User: How does this starting antibody Fv sit on its target, a Terrabacteria group protein containing a signal transduction histidine kinase dimerisation/phosphoacceptor domain?

Target: MGVSRSTLVHDIRNQLSAMSMLVTLLERTELPDDVSEHLSLAGTGFRSVLDEPDLATTSHHDLNSALSAFLQGLEALETEQISDELGQLCQEAVSRVPSARETWAELAH

Starting design: VH: EVQLVQSGAEVKKPGSSVKVSCKASGYDLGNDMVSWVRQAPGQGLEWMGEIVAIFNYRYYAQKFQGRVTITADESTSTAYMELSSLRSEDTAVYYCARLAEDWWLETDYWGQGTLVTVSS VL: NFMLTQPHSVSESPGKTVTISCTRSSGSIDTNIIQWYQQRPGSAPTTVIYRGGLRPSGVPDRFSGSIDSSSNSASLTISGLKTEDEADYYCQSSHRRTSDSVFGGGTKLTVL

Computed backbone of the complex, before any changes:
Amino acid sequence: MGVSRSTLVHDIRNQLSAMSMLVTLLERTELPDDVSEHLSLAGTGFRSVLDEPDLATTSHHDLNSALSAFLQGLEALETEQISDELGQLCQEAVSRVPSARETWAELAH
Amino acid sequence: EVQLVQSGAEVKKPGSSVKVSCKASGYDLGNDMVSWVRQAPGQGLEWMGEIVAIFNYRYYAQKFQGRVTITADESTSTAYMELSSLRSEDTAVYYCARLAEDWWLETDYWGQGTLVTVSS
Amino acid sequence: NFMLTQPHSVSESPGKTVTISCTRSSGSIDTNIIQWYQQRPGSAPTTVIYRGGLRPSGVPDRFSGSIDSSSNSASLTISGLKTEDEADYYCQSSHRRTSDSVFGGGTKLTVL
Repeated sequence: MGVSRSTLVHDIRNQLSAMSMLVTLLERTELPDDVSEHLSLAGTGFRSVLDEPDLATTSHHDLNSALSAFLQGLEALETEQISDELGQLCQEAVSRVPSARETWAELAH
Repeated sequence: EVQLVQSGAEVKKPGSSVKVSCKASGYDLGNDMVSWVRQAPGQGLEWMGEIVAIFNYRYYAQKFQGRVTITADESTSTAYMELSSLRSEDTAVYYCARLAEDWWLETDYWGQGTLVTVSS
Repeated sequence: NFMLTQPHSVSESPGKTVTISCTRSSGSIDTNIIQWYQQRPGSAPTTVIYRGGLRPSGVPDRFSGSIDSSSNSASLTISGLKTEDEADYYCQSSHRRTSDSVFGGGTKLTVL
């Protein structure tokens, strides 16, 4: 028996919660319009998934679009605009995106 | 339901340290953040710092740099705030809280407060 | 870091409207996301306005928040005042570059 659905749901909720927390930390101050727009789209998408109980009826396109917006926002972000600590969090969050996509794909099937 | 339950009141002498605990239930501390706020008698609210446990990210207000340490134990779902080199001015109610800072969190959650009295 | 300055107290009669200001000492208020908290005696604070204008569930729409760039301040407006609104009110903001969260000094609202 492979990885259970409850484990996959737990894993994806953890990853999206972490990414949502990072969006919150980054949005505490003004950002360039393009960065802010991408991060808002990401946060909205993450929230829509996190608000679904057990992820039973969640749209799969919403999460992949949110993860793409998150990457686009972080790629546009200039390192001079944030602290070294936040920069490290951004790098760690980016490294988690492939795992989040894989976990989401398994939940979809 | 979400609850943040803090340790009981403490009386401390100047120069000592205090460690206040904040146990979260109905709330995954490991995937969220906790802030610490204090209020001296008859005074306003004062932000002390925060932790984002999944990142072990800690940030302390400039006023408390060097005296405060904020930690979390994910296995017990408990956050801690330790304040060292206590002075009488540190007499206050200390709160842990999840502040409503993002547009998707509809309410904040606060602990009941912990009175720390520093007297000689 | 910066400071947020509030009037020490305000008072107004039931049914009327009160506005509580929150002025930033240095830098622009426009770079802030402002929250407002209500605190009744003996209780922990609760949020009445977050992210500059959103209301938590259960907070009536007679509470509103606004920003005024020309005075470098935020405002909490409470219309249709009720005696139950008598409390201390705090504004709060954070600044990403310092990561500090800053509270205003607080305003005691008396409903006469």

Reply: Numbered sequentially along each chain, heavy-chain Met33, Val52, Ile54, Phe55 and Tyr57 cover a hydrophobic helical patch that includes target Ala18, Met21, Leu25 and Leu89. Heavy-chain Glu50 and Glu101 form salt bridges with target Arg28, and light-chain Arg51 pairs with target Glu27. All structures and binding effects here are computed predictions, not measurements.

User: Heavy-chain Phe55 touches target Ala18 and Leu89, Glu101 pairs with target Arg28, and Trp104 lies against target Gly43 and Arg47. What does Phe55→Val + Glu101→Ser + Trp104→Gly do to affinity?

Reply: Nothing meaningful is predicted, so the starting design stays. Val55 keeps only target Ala18, while Ser101 and Gly104 make no lasting contact. The binder shifts, bringing heavy-chain Met33 onto target Arg28 and heavy-chain Trp103 onto target Met21, which may offset the losses.

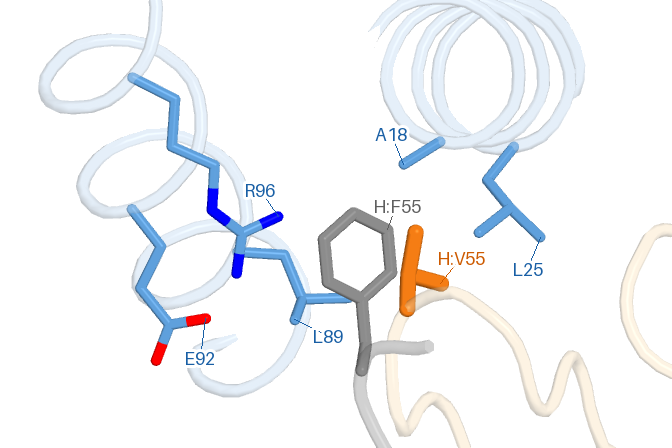
Heavy-chain Phe55→Val, with the old side chain gray, the new one orange, and target residues including Ala18 and Leu89 blue. Here and below, any dashes link polar atoms that lie close in one sampled model; some don't hold up in repeat predictions, and the text doesn't count them.

User: Would heavy-chain Glu50→Ala, which removes a salt bridge to target Arg28, tighten or loosen the grip?

Reply: Loosen it greatly, by prediction. The variant cannot be placed reliably on the target, suggesting that this charge pair anchors the binder.

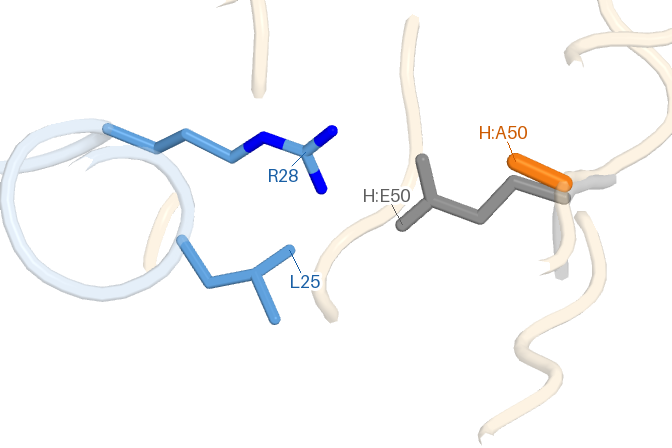
Heavy-chain Glu50→Ala, overlaid on the earlier pose, near target Leu25 and Arg28.

User: Light-chain Arg96 rests on target Thr29. True or false: Arg96→Lys would cost some binding.

Reply: False; predicted binding is retained, though the mutation is not kept. Lys96 forms a salt bridge with target Glu30 instead, apparently an even trade.

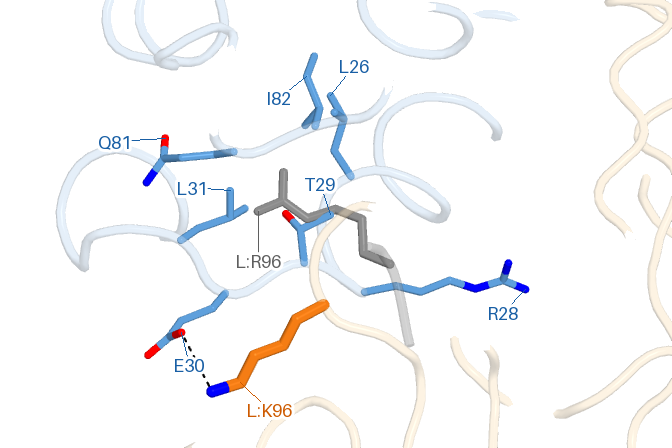
Light-chain Arg96→Lys near target Thr29, Glu30 and Gln81.

User: What happens to affinity when heavy-chain Glu50→Tyr puts a ring in place of that partner of target Arg28?

Reply: Predicted affinity falls steeply, again without a dependable pose. Small and large neutral replacements both fare badly, so the negative charge is probably what matters.

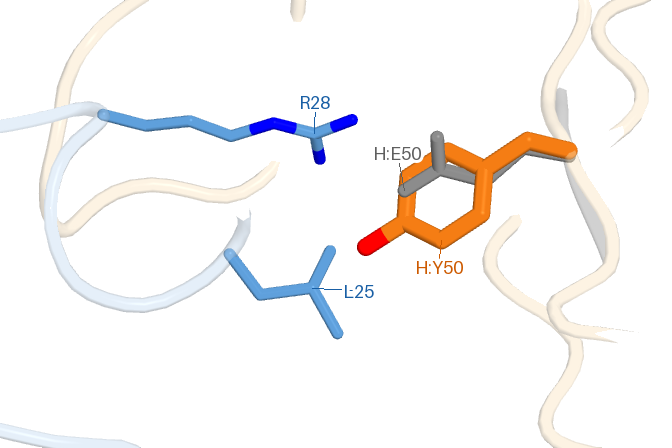
Heavy-chain Glu50→Tyr, overlaid on the earlier pose, near target Leu25 and Arg28.

User: Light-chain Ser94 and Arg96 touch target Arg28 and Thr29, respectively. With Ser94→Tyr + Arg96→Lys, would the binder hold more firmly?

Reply: Yes, more firmly in the prediction, making this the best design so far. Tyr94 lies against target Arg28, and Lys96 against target Thr29 and Gln81. Light-chain Thr31 and Ile33 gain backbone hydrogen bonds to target Glu30 and Arg28. Lys96 alone changes little, so the gain likely comes from Tyr94 or the pairing.

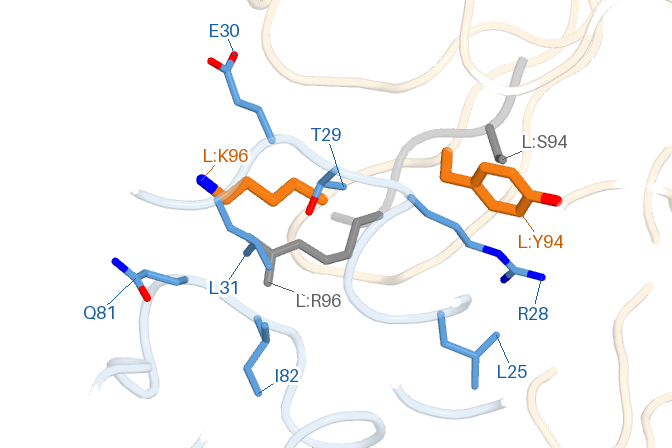
Light-chain Ser94→Tyr + Arg96→Lys near target Arg28, Thr29, Glu30 and Gln81.

User: Heavy-chain Glu101 still pairs with target Arg28. What does Glu101→Thr do to affinity?

Reply: Lowers it, as modelled. Thr101 only grazes target Thr24 and Arg28, the binder shifts, and the new backbone hydrogen bonds disappear. The salt bridge may steady this particular pose, since the earlier variant containing Ser101 manages without it.

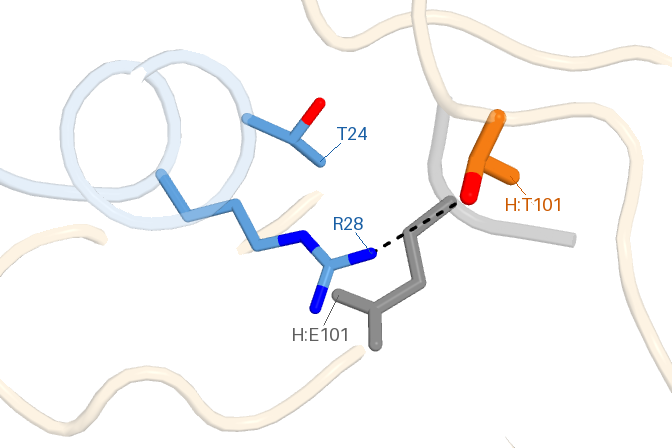
Heavy-chain Glu101→Thr near target Thr24 and Arg28.

User: Light-chain Asn32 only brushes target Arg28 and Thr29. Would Asn32→Ser tighten or loosen the grip?

Reply: Tighten it, by prediction, and the mutation is carried forward. Ser32 makes no stable contact, but light-chain Ile33 trades its backbone hydrogen bond for packing against target Thr29 and Glu30, and light-chain Lys96 hydrogen-bonds to that glutamate's backbone. A smaller residue may let its neighbors settle better.

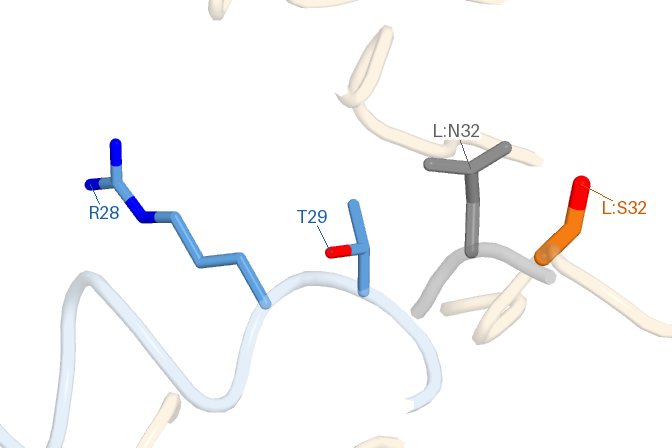
Light-chain Asn32→Ser near target Arg28 and Thr29.

User: Heavy-chain Arg98 hardly reaches target Met21. True or false: Arg98→Gly would cost some binding.

Reply: True; the predicted loss is large, and no reliable pose emerges. So faint a contact does not explain it. Arg98 sits at the base of the third heavy-chain binding loop and may support its shape.

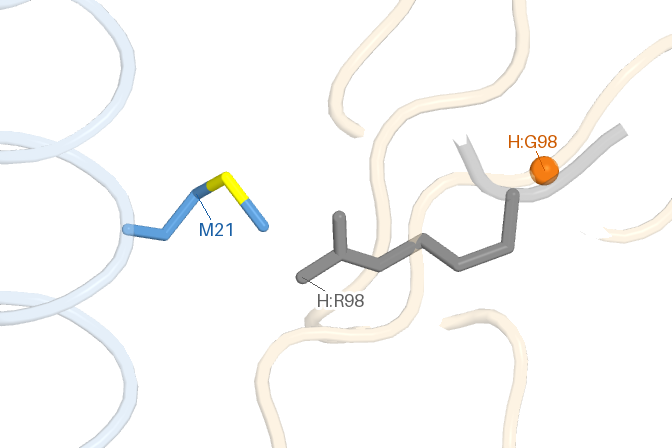
Heavy-chain Arg98→Gly near target Met21.

User: Heavy-chain Phe55 now touches target Ala18, Leu22 and Leu89, and light-chain Tyr94 meets target Arg28. Light-chain Arg97 hydrogen-bonds to the target backbone at Thr79 and Ile82 and pairs with target Asp84. What happens to affinity with heavy-chain Phe55→Leu + light-chain Tyr94→Gln + light-chain Arg97→Asn?

Reply: Predicted affinity rises, giving a new best design so far. Leu55 keeps the ring's contacts and adds target Met21, while heavy-chain Met33 joins light-chain Gln94 against target Arg28. Asn97 merely skims target Glu80 through Ser83. A better hydrophobic fit may outweigh the lost polar bonds, but this variant isolates no single mutation.

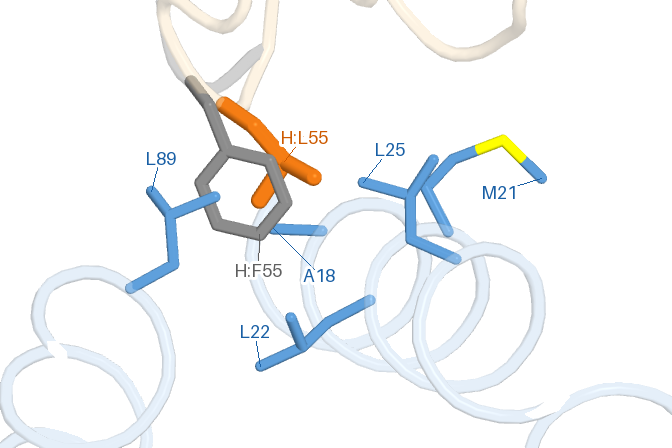
Heavy-chain Phe55→Leu near target Ala18, Met21, Leu22 and Leu89.

User: Heavy-chain Met33 touches target Leu25 and Arg28, beside the patch under heavy-chain Leu55. With Met33→Ile + Leu55→Phe, would the binder hold more firmly?

Reply: No, far less firmly, as computed. Ile33 meets target Met21 instead, and Phe55 trades target Leu22 for Leu25. Either the branched isoleucine or the bulkier ring could upset the packing.

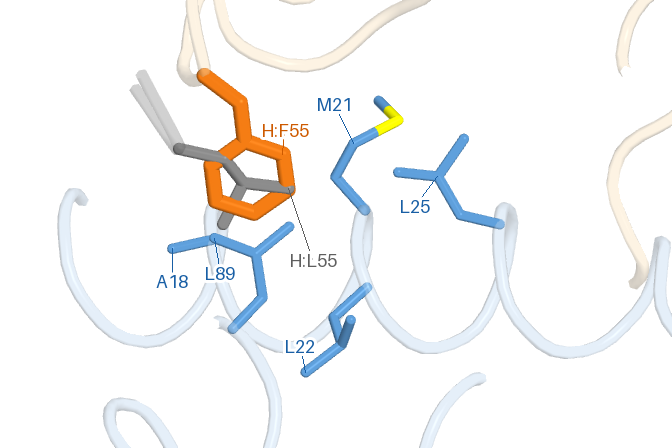
Heavy-chain Leu55→Phe near target Met21, Leu22 and Leu25.

User: Heavy-chain Leu55 sits on that same patch, heavy-chain Trp104 on target Arg47, and light-chain Gln94 on target Arg28. What does Leu55→Phe + Trp104→Gly + Gln94→Tyr do to affinity?

Reply: Lowers it, in the prediction. Phe55 misses target Met21, and Gly104 scarcely reaches target Arg47. Tyr94 stays on target Arg28, but heavy-chain Met33 leaves it. Reduced packing is a plausible cause, though each mutation's share is unclear.

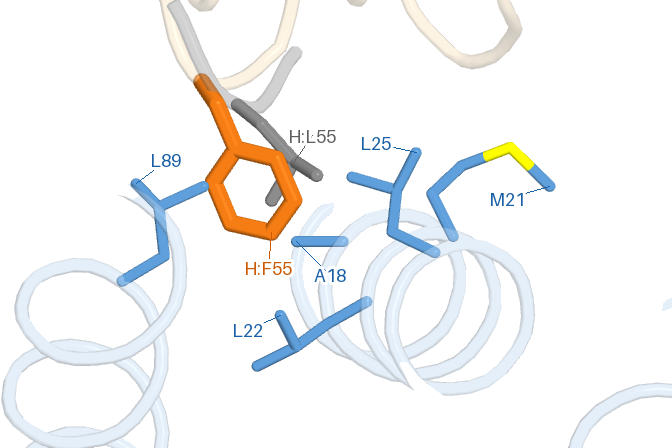
Heavy-chain Leu55→Phe near target Ala18, Met21 and Leu89.

User: Heavy-chain Trp103 lies against target Ser40 and Thr44, and light-chain Ile33 against target Arg28 and Thr29. Changing the patch contact too, would heavy-chain Leu55→Phe + heavy-chain Trp103→Ser + light-chain Ile33→Asp tighten or loosen the grip?

Reply: Loosen it sharply, as modelled. Phe55 stays on the patch, but Ser103 and Asp33 lose steady contact. The binder shifts, and heavy-chain Asp102 gives up its hydrogen bond to target Thr24 and replaces heavy-chain Glu101 as a partner of target Arg28. This rearrangement may contribute to the loss.

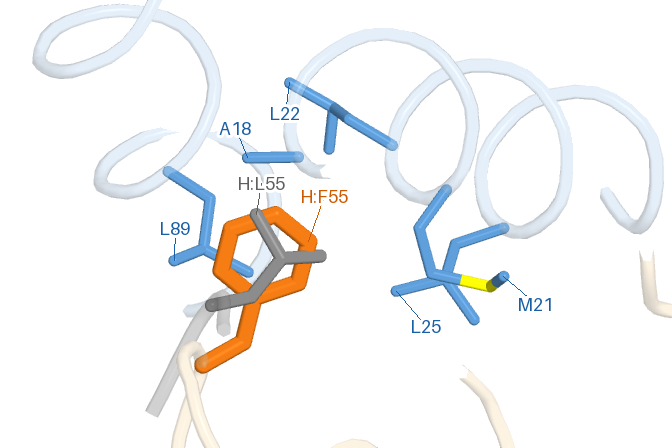
Heavy-chain Leu55→Phe near target Ala18, Leu22 and Leu25.

User: Heavy-chain Tyr57 covers target Leu25 and Leu89, heavy-chain Arg98 grazes target Met21, and light-chain Gln94 meets target Arg28. True or false: Tyr57→Thr + Arg98→His + Gln94→Leu would cost some binding.

Reply: True; predicted binding drops heavily. Thr57 touches target Glu85 instead of the leucines, while His98 and Leu94 make no lasting contact. Lost hydrophobic cover, altered loop support and less contact with target Arg28 could each play a part.

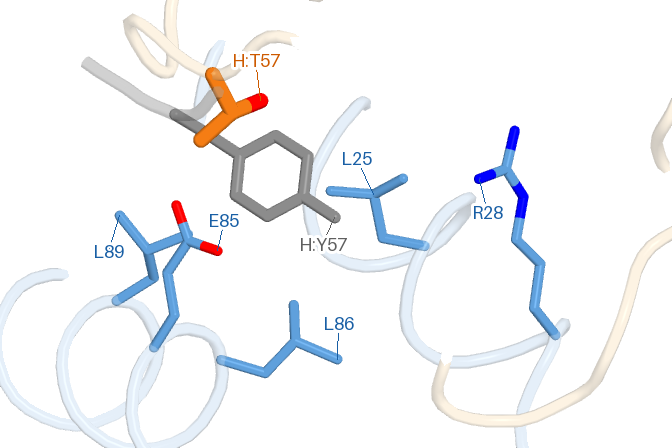
Heavy-chain Tyr57→Thr near target Leu25, Glu85 and Leu89.

User: Heavy-chain Leu55 contacts target Ala18, Met21, Leu22 and Leu89. What happens to affinity with Leu55→Phe alone?

Reply: Predicted affinity falls a long way. Phe55 keeps those contacts and even adds target Leu25, but heavy-chain Met33 loses target Arg28 and heavy-chain Ile54 loses target Asn14. The ring seems to fit at its neighbors' expense, which could explain much of the loss in the combinations containing it. Its cost probably depends on context, since the variant that also has heavy-chain Gly104 and light-chain Tyr94 suffers less.

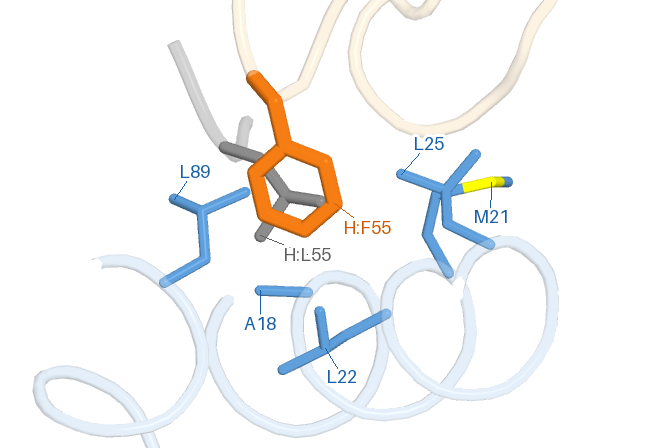
Heavy-chain Leu55→Phe near target Ala18, Met21, Leu22, Leu25 and Leu89.

User: Light-chain Ile33 rests on target Arg28 and Thr29. With Ile33→Glu, would the binder hold more firmly?

Reply: No, about as firmly as before, by prediction, so Ile33 stays. Glu33 has no stable contact, suggesting that this side chain's packing contributes little.

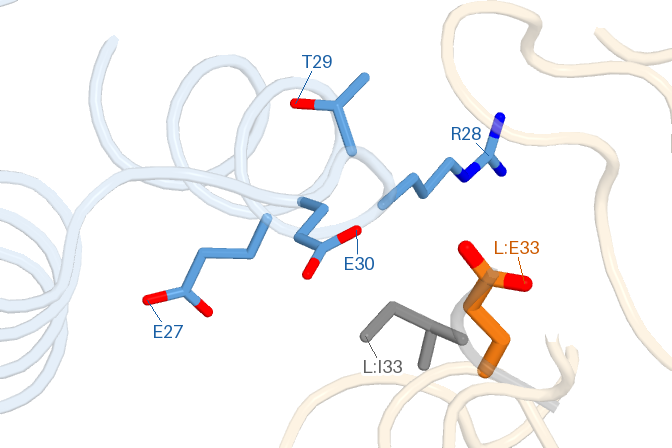
Light-chain Ile33→Glu near target Glu27, Arg28, Thr29 and Glu30.

User: Which design is best overall?

Reply: The one carrying heavy-chain Phe55→Leu and light-chain Asn32→Ser + Ser94→Gln + Arg96→Lys + Arg97→Asn. It is predicted to bind far better than the start, with a confidently modelled interface.

Final design: VH: EVQLVQSGAEVKKPGSSVKVSCKASGYDLGNDMVSWVRQAPGQGLEWMGEIVAILNYRYYAQKFQGRVTITADESTSTAYMELSSLRSEDTAVYYCARLAEDWWLETDYWGQGTLVTVSS VL: NFMLTQPHSVSESPGKTVTISCTRSSGSIDTSIIQWYQQRPGSAPTTVIYRGGLRPSGVPDRFSGSIDSSSNSASLTISGLKTEDEADYYCQSQHKNTSDSVFGGGTKLTVL

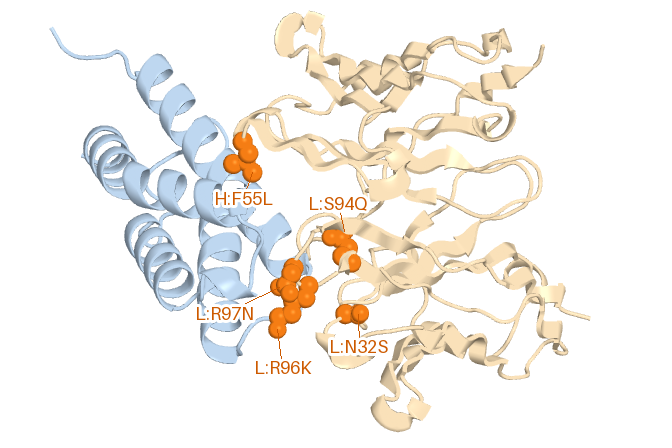
The whole final complex, with the target pale blue, the binder pale orange, and side chains that differ from the start as orange spheres.

User: What does this target want from a binder?

Reply: The predictions favor acidic side chains facing target Arg28, above all heavy-chain Glu50, supported by heavy-chain Glu101. On the hydrophobic patch around target Met21, they favor leucine at heavy-chain 55, where fit seems to matter more than size. Heavy-chain Met33, Tyr57, Trp103 and Trp104 supply further packing, though none is tested alone.

In the light chain, they favor a small serine at 32, with glutamine or tyrosine at 94 against target Arg28, both seen only alongside Lys96. Position 33 tolerates glutamate. The heavy-chain changes to avoid are neutral residues at 50, threonine at 101, a return to phenylalanine at 55, and glycine in place of Arg98, which appears to matter despite hardly meeting the target.